Variants of an antibody Fv against a DUF3303 protein

The target is a DUF3303 domain-containing protein from a Marinimicrobia bacterium: MLFHITHTHSYQTCHGHDEAKKAKMVQAMESVDELGIKLIGMYVDPPGHKFYILMEADTMEQIVGFFDPLLELGDADVHPVMDFQAALAVLKKH

The starting Fv, numbered sequentially along each chain: VH: EVQLVESGGGLVQPGRSLRLSCTASGFYLGQYWMDWVRQAPGKGLEWVAEIRTESNNYHTEYAESVKGRFTISRDDSKSIVYLQMNSLRTEDTALYYCTRMLVIPFFDFYVKGMNVWGKGTTVTVSS VL: DIQMTQSPSSVSASVGDRVTITCRASQSISDNLNWYQQKPGKAPKLLIYKTKFLKSGVPSRFSGSGSGTDFTLTISSLQPEDFASYFCQQYNSDKLTFGGGTKVEME

Backbone model:
């Protein structure tokens, strides 16, 4: 199942040389393998203080596990999504 | 399980060619930069080559010692990275590791590290 | 190319010892330096990203410090599984280089 995630962090969390916050980002990115998540894409909007993440996972528990070290750094909006060609195949059945 | 498996090593004479393959499983290859690192018997580690992603137009970098002789390439749909080694020399004798490079962007710098390694494939160049 | 010089090339130590390994760059690499561990007959594994960030699962007895040209890896209390070779590696340049390695062996 594909999930599209927008992680938004505040300007206050972006302006410091906070090594602990950088360590939490490294921890989260490292957890992808352990959680069984496949990272399909990751995009950054530096002026907007956002990460846009496309992940393949089976359960919301895996997604929650990825964001656990990031909970104090900002919010994640999680949306299940479909590949466009896969969606077209379902729609053609009508 | 994340895994890298190298193949294509062997014994060859100087001046000949070999093609190494690295098969990736358990992750989407297309999201990661990929590198080759070699280790001569009883010696340290030597970086060989790197290939970046499609969004980087598959940019490549080479160690000076192999530039012009080796070509790194990838096929993300097959989850395979290649190292074409031409004009082999005795000093190319080594165990060749495939590695996955994790790159984490931050606003004013980025974190980069080879966080997955294969077991390697042995290349012996001898007359 | 940026040359990385490690010292010592080997150290004999006992379990419980504090071990310090030094890595020096031929020019400033800021803090763009990693540390790797390699046990005999095994592939290397990443210990530390960017001077000081421990890879997931690496014990807290490992730490890294430094900036510019001089860097250290410290094992605060050596354990039996820590007898291995250690390599620094810079990524300040697009052409990566490793240090020559330091072998930590049982006294």
């Amino acid at each position: 199942m594909l999930f599209h995630i927008t992680h938004t962090h505040s300007y206050q969390t972006c302006h410091g040389h906070d090594e602990a916050k950088k360590a939490k980002m490294v921890q989260a990115m490292e957890s992808v393998d352990e959680l069984g998540i496949k990272l399909i894409g990751m995009y950054v909007d530096p002026p907007g203080h956002k990460f846009y993440i496309l992940m393949e996972a089976d359960t919301m528990e895996q997604i929650v596990g990825f964001f656990d070290p990031l909970l104090e750094l900002g919010d994640a909006d999680v949306h299940p999504v479909m590949d466009f060609q896969a969606a077209l195949a379902v729609l053609k059945k009508h | 399980e994340v895994q890298l498996v190298e193949s294509g090593g062997g014994l060859v004479q100087p001046g000949r060619s070999l093609r190494l393959s690295c098969t990736a499983s358990g992750f989407y290859l297309g999201q990661y930069w990929m590198d080759w690192v070699r280790q001569a018997p009883g010696k340290g580690l030597e970086w060989v080559a790197e290939i970046r992603t499609e969004s980087n137009n598959y940019h490549t970098e080479y160690a000076e010692s192999v530039k012009g002789r080796f070509t790194i390439s990838r096929d993300d749909s097959k989850s395979i990275v290649y190292l074409q080694m031409n004009s082999l020399r005795t000093e190319d004798t080594a165990l060749y590791y495939c590695t996955r490079m994790l790159v984490i962007p931050f606003f004013d710098f980025y974190v980069k590290g080879m966080n997955v390694w294969g077991k390697g494939t042995t290349v012996t160049v001898s007359s | 190319d940026i040359q990385m010089t490690q010292s010592p090339s080997s150290v004999s130590a006992s379990v419980g010892d504090r071990v310090t390994i030094t890595c020096r760059a031929s020019q400033s690499i800021s803090d763009n330096l990693n540390w790797y561990q390699q046990k005999p007959g095994k592939a290397p594994k990443l210990l530390i990203y960017k001077t000081k960030f421990l890879k997931s699962g690496v014990p807290s007895r490992f730490s890294g410090s430094g900036s510019g040209t001089d860097f250290t890896l410290t094992i605060s209390s050596l354990q039996p599984e820590d007898f291995a070779s250690y390599f620094c590696q810079q990524y300040n340049s697009d052409k990566l280089t490793f240090g020559g390695g330091t072998k930590v062996e049982m006294e």

All structures and binding outcomes here are computed predictions, not measurements.

The first variant combines VH D108Q, at a residue with no steady contact, and VL K55R, at a lysine salt-bridged to target E30. It likely ranks alongside the starting design, which remains the incumbent, the best so far. VH Q108 finds no partner, and arginine keeps the bridge, presumably because the charge is conserved.

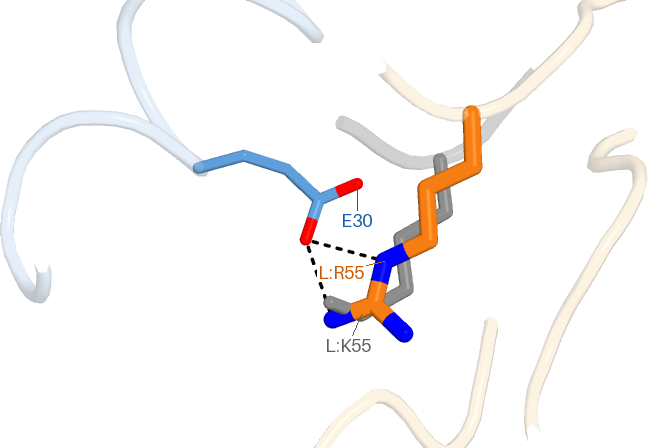
VL K55R beside target E30, with the old side chain gray, the new one orange and target residues blue. Only one of the repeated predictions is pictured each time, with dashes for its possible hydrogen bonds; the description keeps to bonds found in a majority of the models.

VH G26H replaces a glycine grazing target K38, while VH R100T replaces an arginine salt-bridged to target D33. Relative to the incumbent, they weaken the predicted association. Neither new residue holds a contact and the Fv shifts, suggesting that the bridge helps position it.

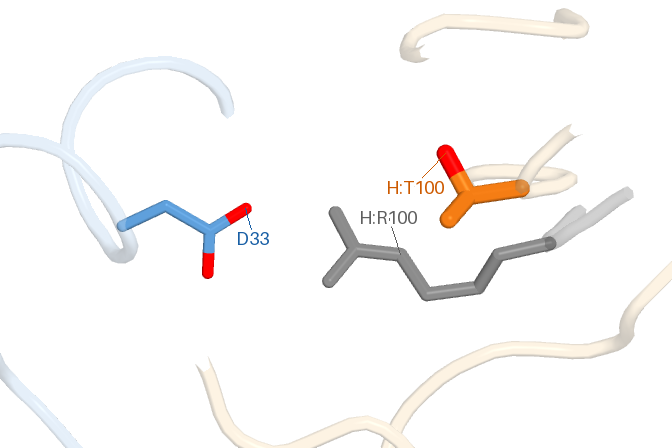
VH R100T beside target D33.

VH Q31 lies against target strand residues L39 and G41, and VH F106 against target helix residues K22 and M25. Swap in VH Q31F and F106W, and the model gives a far stronger binder, the new incumbent. VH F31 covers target M29 and L39 through M42, while VH W106 meets target M25 and F51. Both probably bury more nonpolar surface.

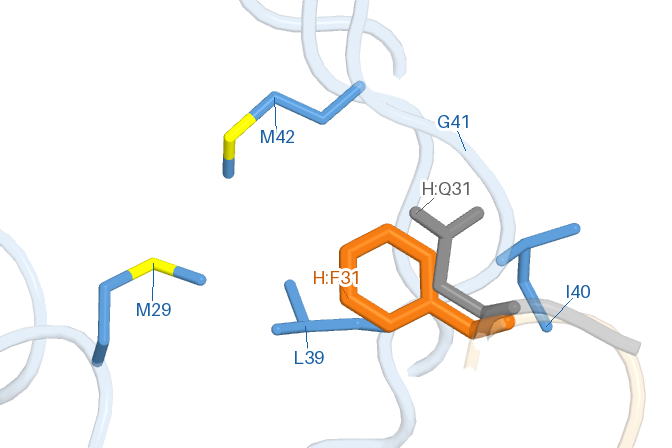
VH Q31F among target M29, L39, I40, G41 and M42.

VH R100 pairs with target D33, and VH I104 sits against target M25, V26 and M29. With VH R100T and I104R, the binder likely ranks far below the incumbent. No reliable binding arrangement emerges, so contacts cannot be read. Forcing a charge onto a hydrophobic patch plausibly compounds the loss of the bridge.

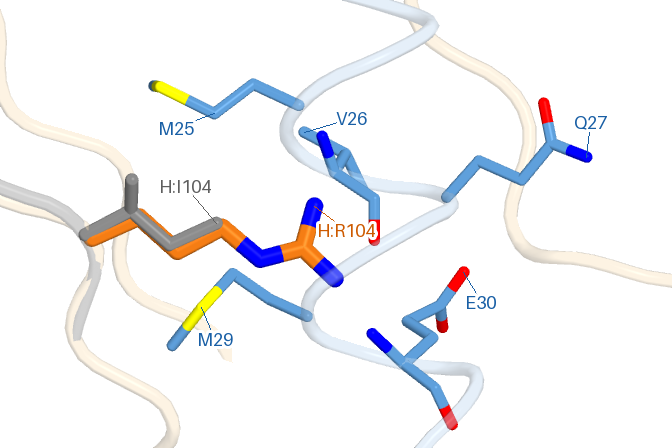
VH I104R overlaid on the earlier pose, near target M25, V26 and M29.

VH F107Y alters a ring touching target P46, and VH F109W one touching target K22 and V26. The predicted association is essentially unaltered, so the incumbent stays. VH Y107 keeps its partner and VH W109 keeps only target K22; the extra bulk apparently adds little.

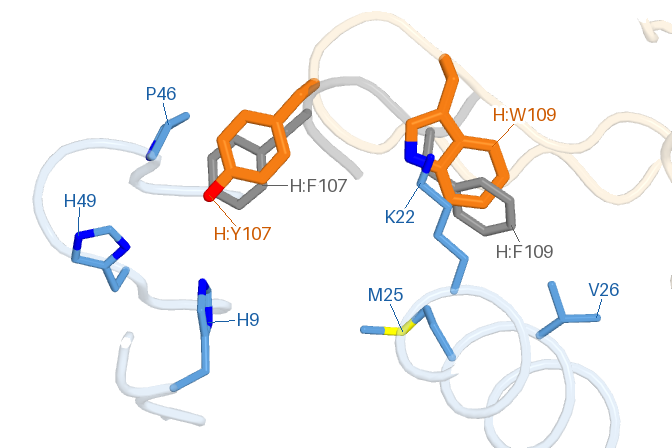
VH F107Y and F109W near target K22, V26 and P46.

VH F109W now accompanies VL F53E, which replaces a ring resting on target K22 and A23. Swap these in and the Fv is expected to bind much like the incumbent. VH W109 again touches only target K22, while VL E53 approaches the similarly charged target E19. The contacts do not explain why this is tolerated.

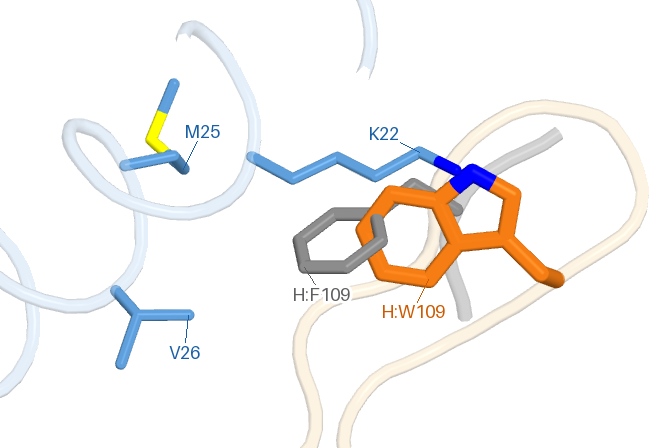
VH F109W near target K22, M25 and V26.

VH L102 touches target M29, and VH F109 spans target K22 and V26. With VH L102F and F109L, the binder likely ranks level with the incumbent. VH F102 adds target E30, but VH L109 loses target V26 and VL K55 loses its bridge. Gains and losses may cancel.

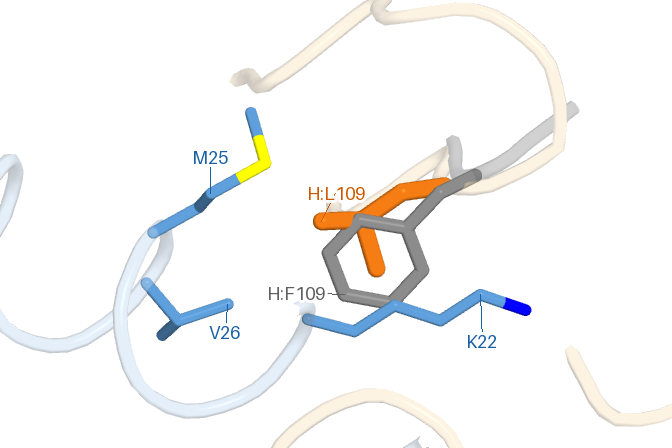
VH F109L near target K22, M25 and V26.

VH G113I adds a side chain where there is no steady contact, and VL K55R revisits the bridge to target E30. Together they strengthen the predicted association and are carried forward. VH I113 presses against target E30, and the bridge persists. Since VL K55R earlier figures in a tie, isoleucine filling empty space is the likelier contributor.

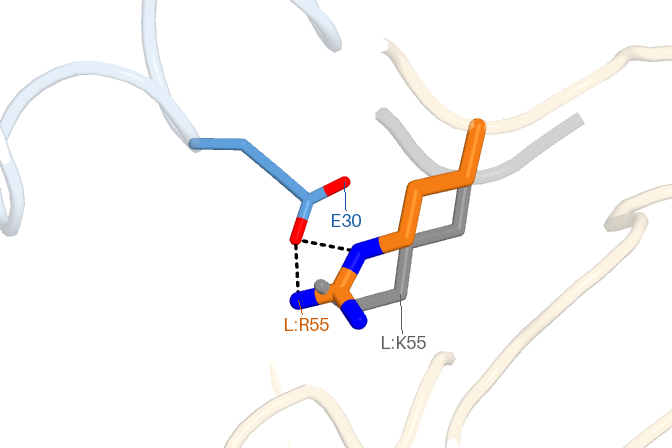
VL K55R beside target E30.

VH Y28 rests on target I40, and VH D108 now forms a salt bridge with target K22. Swap in VH Y28W and D108Y, and modelled binding stays about the same. VH W28 keeps its partner, while VH Y108 has none, suggesting that this bridge is dispensable.

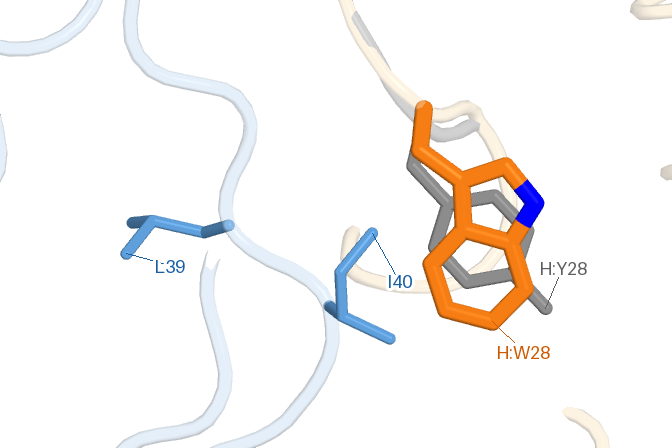
VH Y28W beside target L39 and I40.

VH F31 covers target M29 and the neighboring strand, while VL R55 pairs with target E30. With VH F31Q and VL R55K, the binder likely ranks far below the incumbent. VH Q31 retains only target I40, hydrogen-bonding to its backbone, and VL K55 scarcely reaches target E30. A hydrogen bond seems a poor substitute for broad aromatic packing, though both changes may contribute.

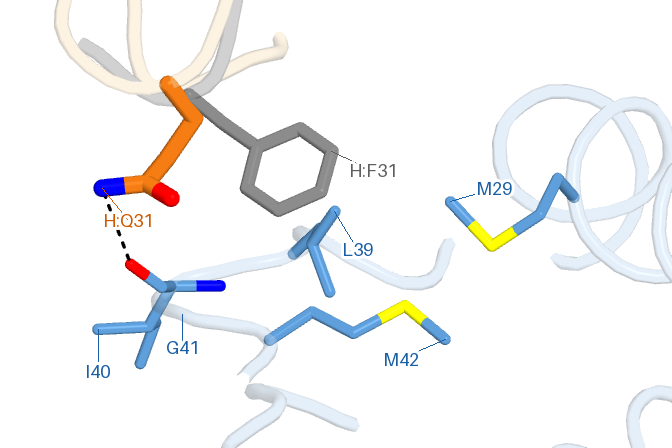
VH F31Q among target M29 and L39 through M42.

VH F109Y modifies a ring against target E19 and K22, and VL S56T a serine brushing target Q27. Relative to the incumbent, they leave the predicted association about unchanged. VH Y109 keeps target K22, VL T56 stays marginal, and VH D108 loses its bridge. These positions appear forgiving.

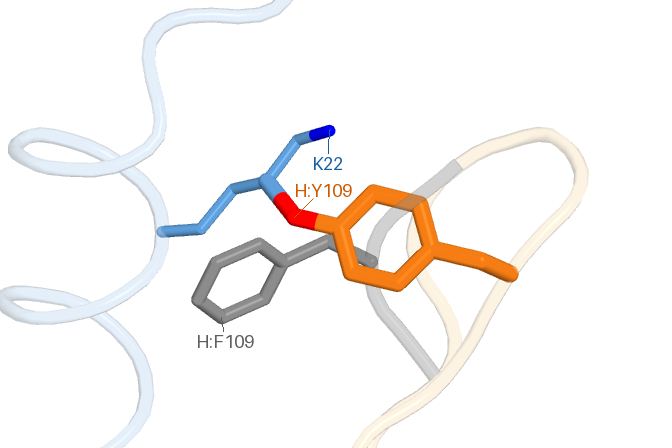
VH F109Y beside target K22, with the old binder overlaid on the new pose.

VH F27 only grazes target K38, whereas VL K52 forms a salt bridge with target E19. Swap in VH F27Q and VL K52N, and the Fv ends up a weaker predicted binder. VH Q27 skims target D33 and K38, and VL N52 holds no contact. The lost bridge may be responsible, or the phenylalanine may support its own loop.

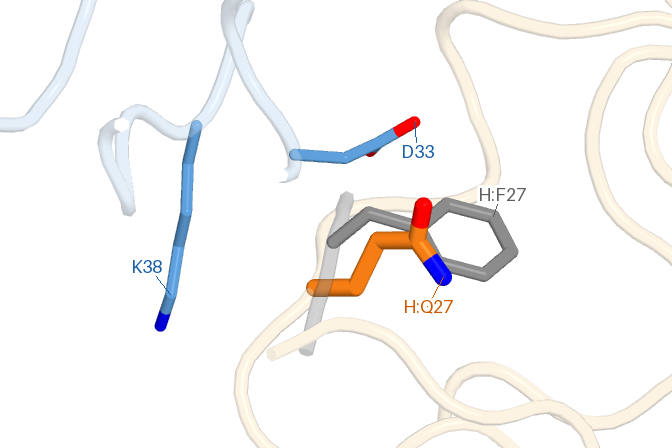
VH F27Q near target D33 and K38.

VH F31Q again replaces the ring on the target strand, now with VH I104V shortening a residue against target M29 and V26. The binder likely ranks below the incumbent. VH Q31 touches just target L39 and G41, and VH V104 touches target M25 and V26. Both lose target M29, so reduced hydrophobic burial is a plausible cause.

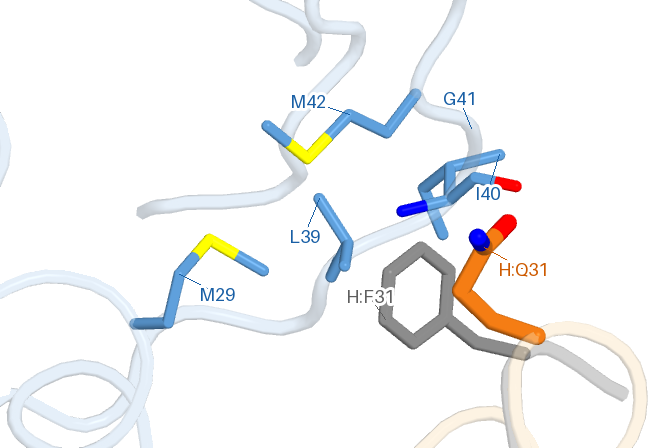
VH F31Q beside target M29 and L39 through M42.

VH I113K changes a residue lying against target E30, and VL S56T the one brushing target Q27. The computed association hardly differs from the incumbent's. VH K113 keeps the packing and adds a salt bridge, while VL R55 loses its packing there. The two positive side chains may compete for one glutamate.

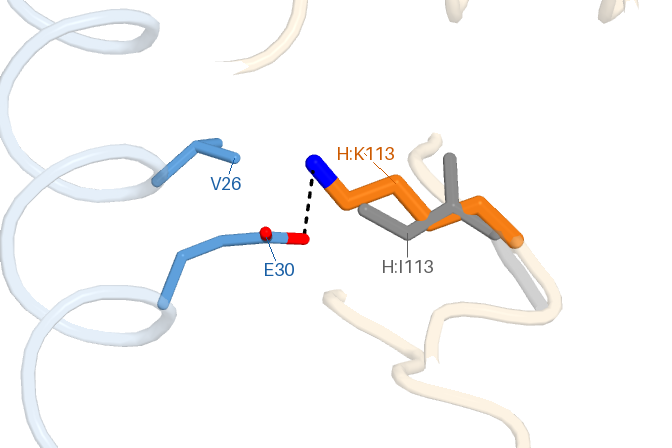
VH I113K near target V26 and E30.

VH W106 currently touches target K22 and M25, and VL R55 bridges to target E30. Swap in VH W106F and VL R55K, and the Fv is predicted to bind like the incumbent. VH F106 covers target K22, M25 and V26, and lysine keeps the bridge. This tolerance points to VH position 31 as the main source of the earlier large gain and of the large loss on reverting it.

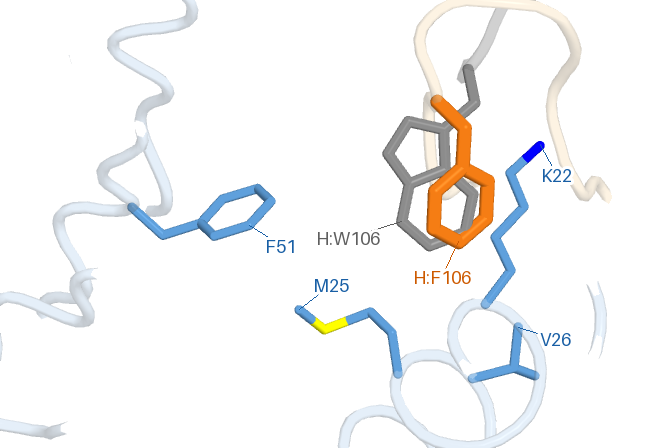
VH W106F among target K22, M25, V26 and F51.

VH N115 and VL R55 both engage target E30, by hydrogen bond and salt bridge respectively. With VH N115Y and VL R55I, the binder likely ranks below the incumbent. VH Y115 makes only glancing contacts, and VL I55 offers packing without charge, probably leaving the carboxylate short of polar partners.

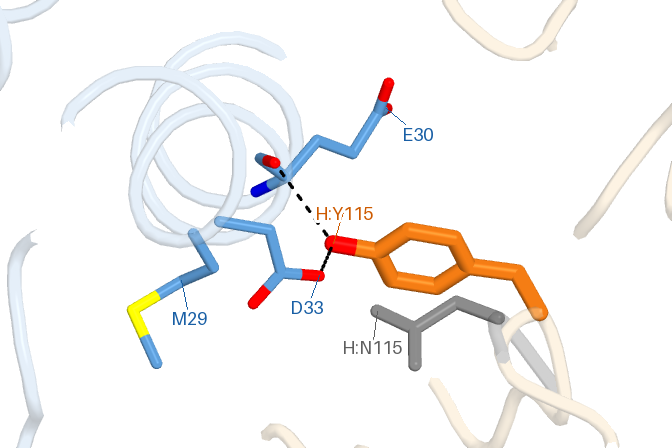
VH N115Y near target M29, E30 and D33.

VH T53N and P105V change two residues without steady target contacts. Relative to the incumbent, they strengthen the predicted association and are kept. VH N53 still has no partner and VH V105 merely brushes target F51, but VH I104 gains target M25 and VH W106 gains target H9 and T13. Removing proline may let the CDR-H3 loop settle closer, although neither change is tested alone.

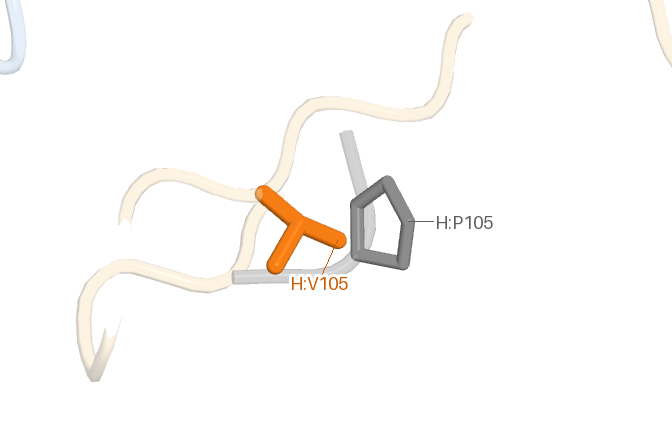
VH P105V, with no target residue close enough to draw.

That variant is the overall best, predicted to bind far better than the start. It carries VH Q31F, T53N, P105V, F106W and G113I, plus VL K55R: VH: EVQLVESGGGLVQPGRSLRLSCTASGFYLGFYWMDWVRQAPGKGLEWVAEIRNESNNYHTEYAESVKGRFTISRDDSKSIVYLQMNSLRTEDTALYYCTRMLVIVWFDFYVKIMNVWGKGTTVTVSS VL: DIQMTQSPSSVSASVGDRVTITCRASQSISDNLNWYQQKPGKAPKLLIYKTKFLRSGVPSRFSGSGSGTDFTLTISSLQPEDFASYFCQQYNSDKLTFGGGTKVEME

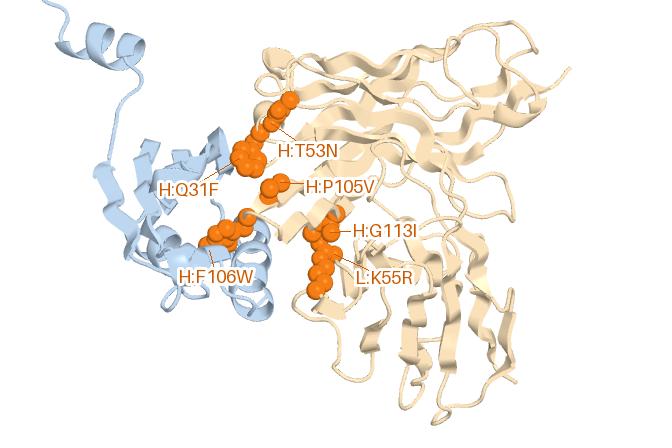
The final complex, with the target pale blue, the binder pale orange and side chains that differ from the start as orange spheres.

Against this target, the predictions favor hydrophobic packing flanked by polar partners. Phenylalanine at VH 31 covers the target strand and target M29, isoleucine at VH 104 fits the helix's nonpolar face, and either phenylalanine or tryptophan serves at VH 106. Target D33 favors arginine at VH 100. Target E30 favors a positive charge at VL 55, a hydrogen-bond donor at VH 115 and a side chain long enough to reach it at VH 113. VH N53 and V105 are favored as a pair.

The predictions argue against glutamine at VH 31, charge at VH 104, stripping polar partners from target E30 or D33, and replacing VH F27 and VL K52 together. Larger rings at VH 28, 107 and 109 bring no evident benefit.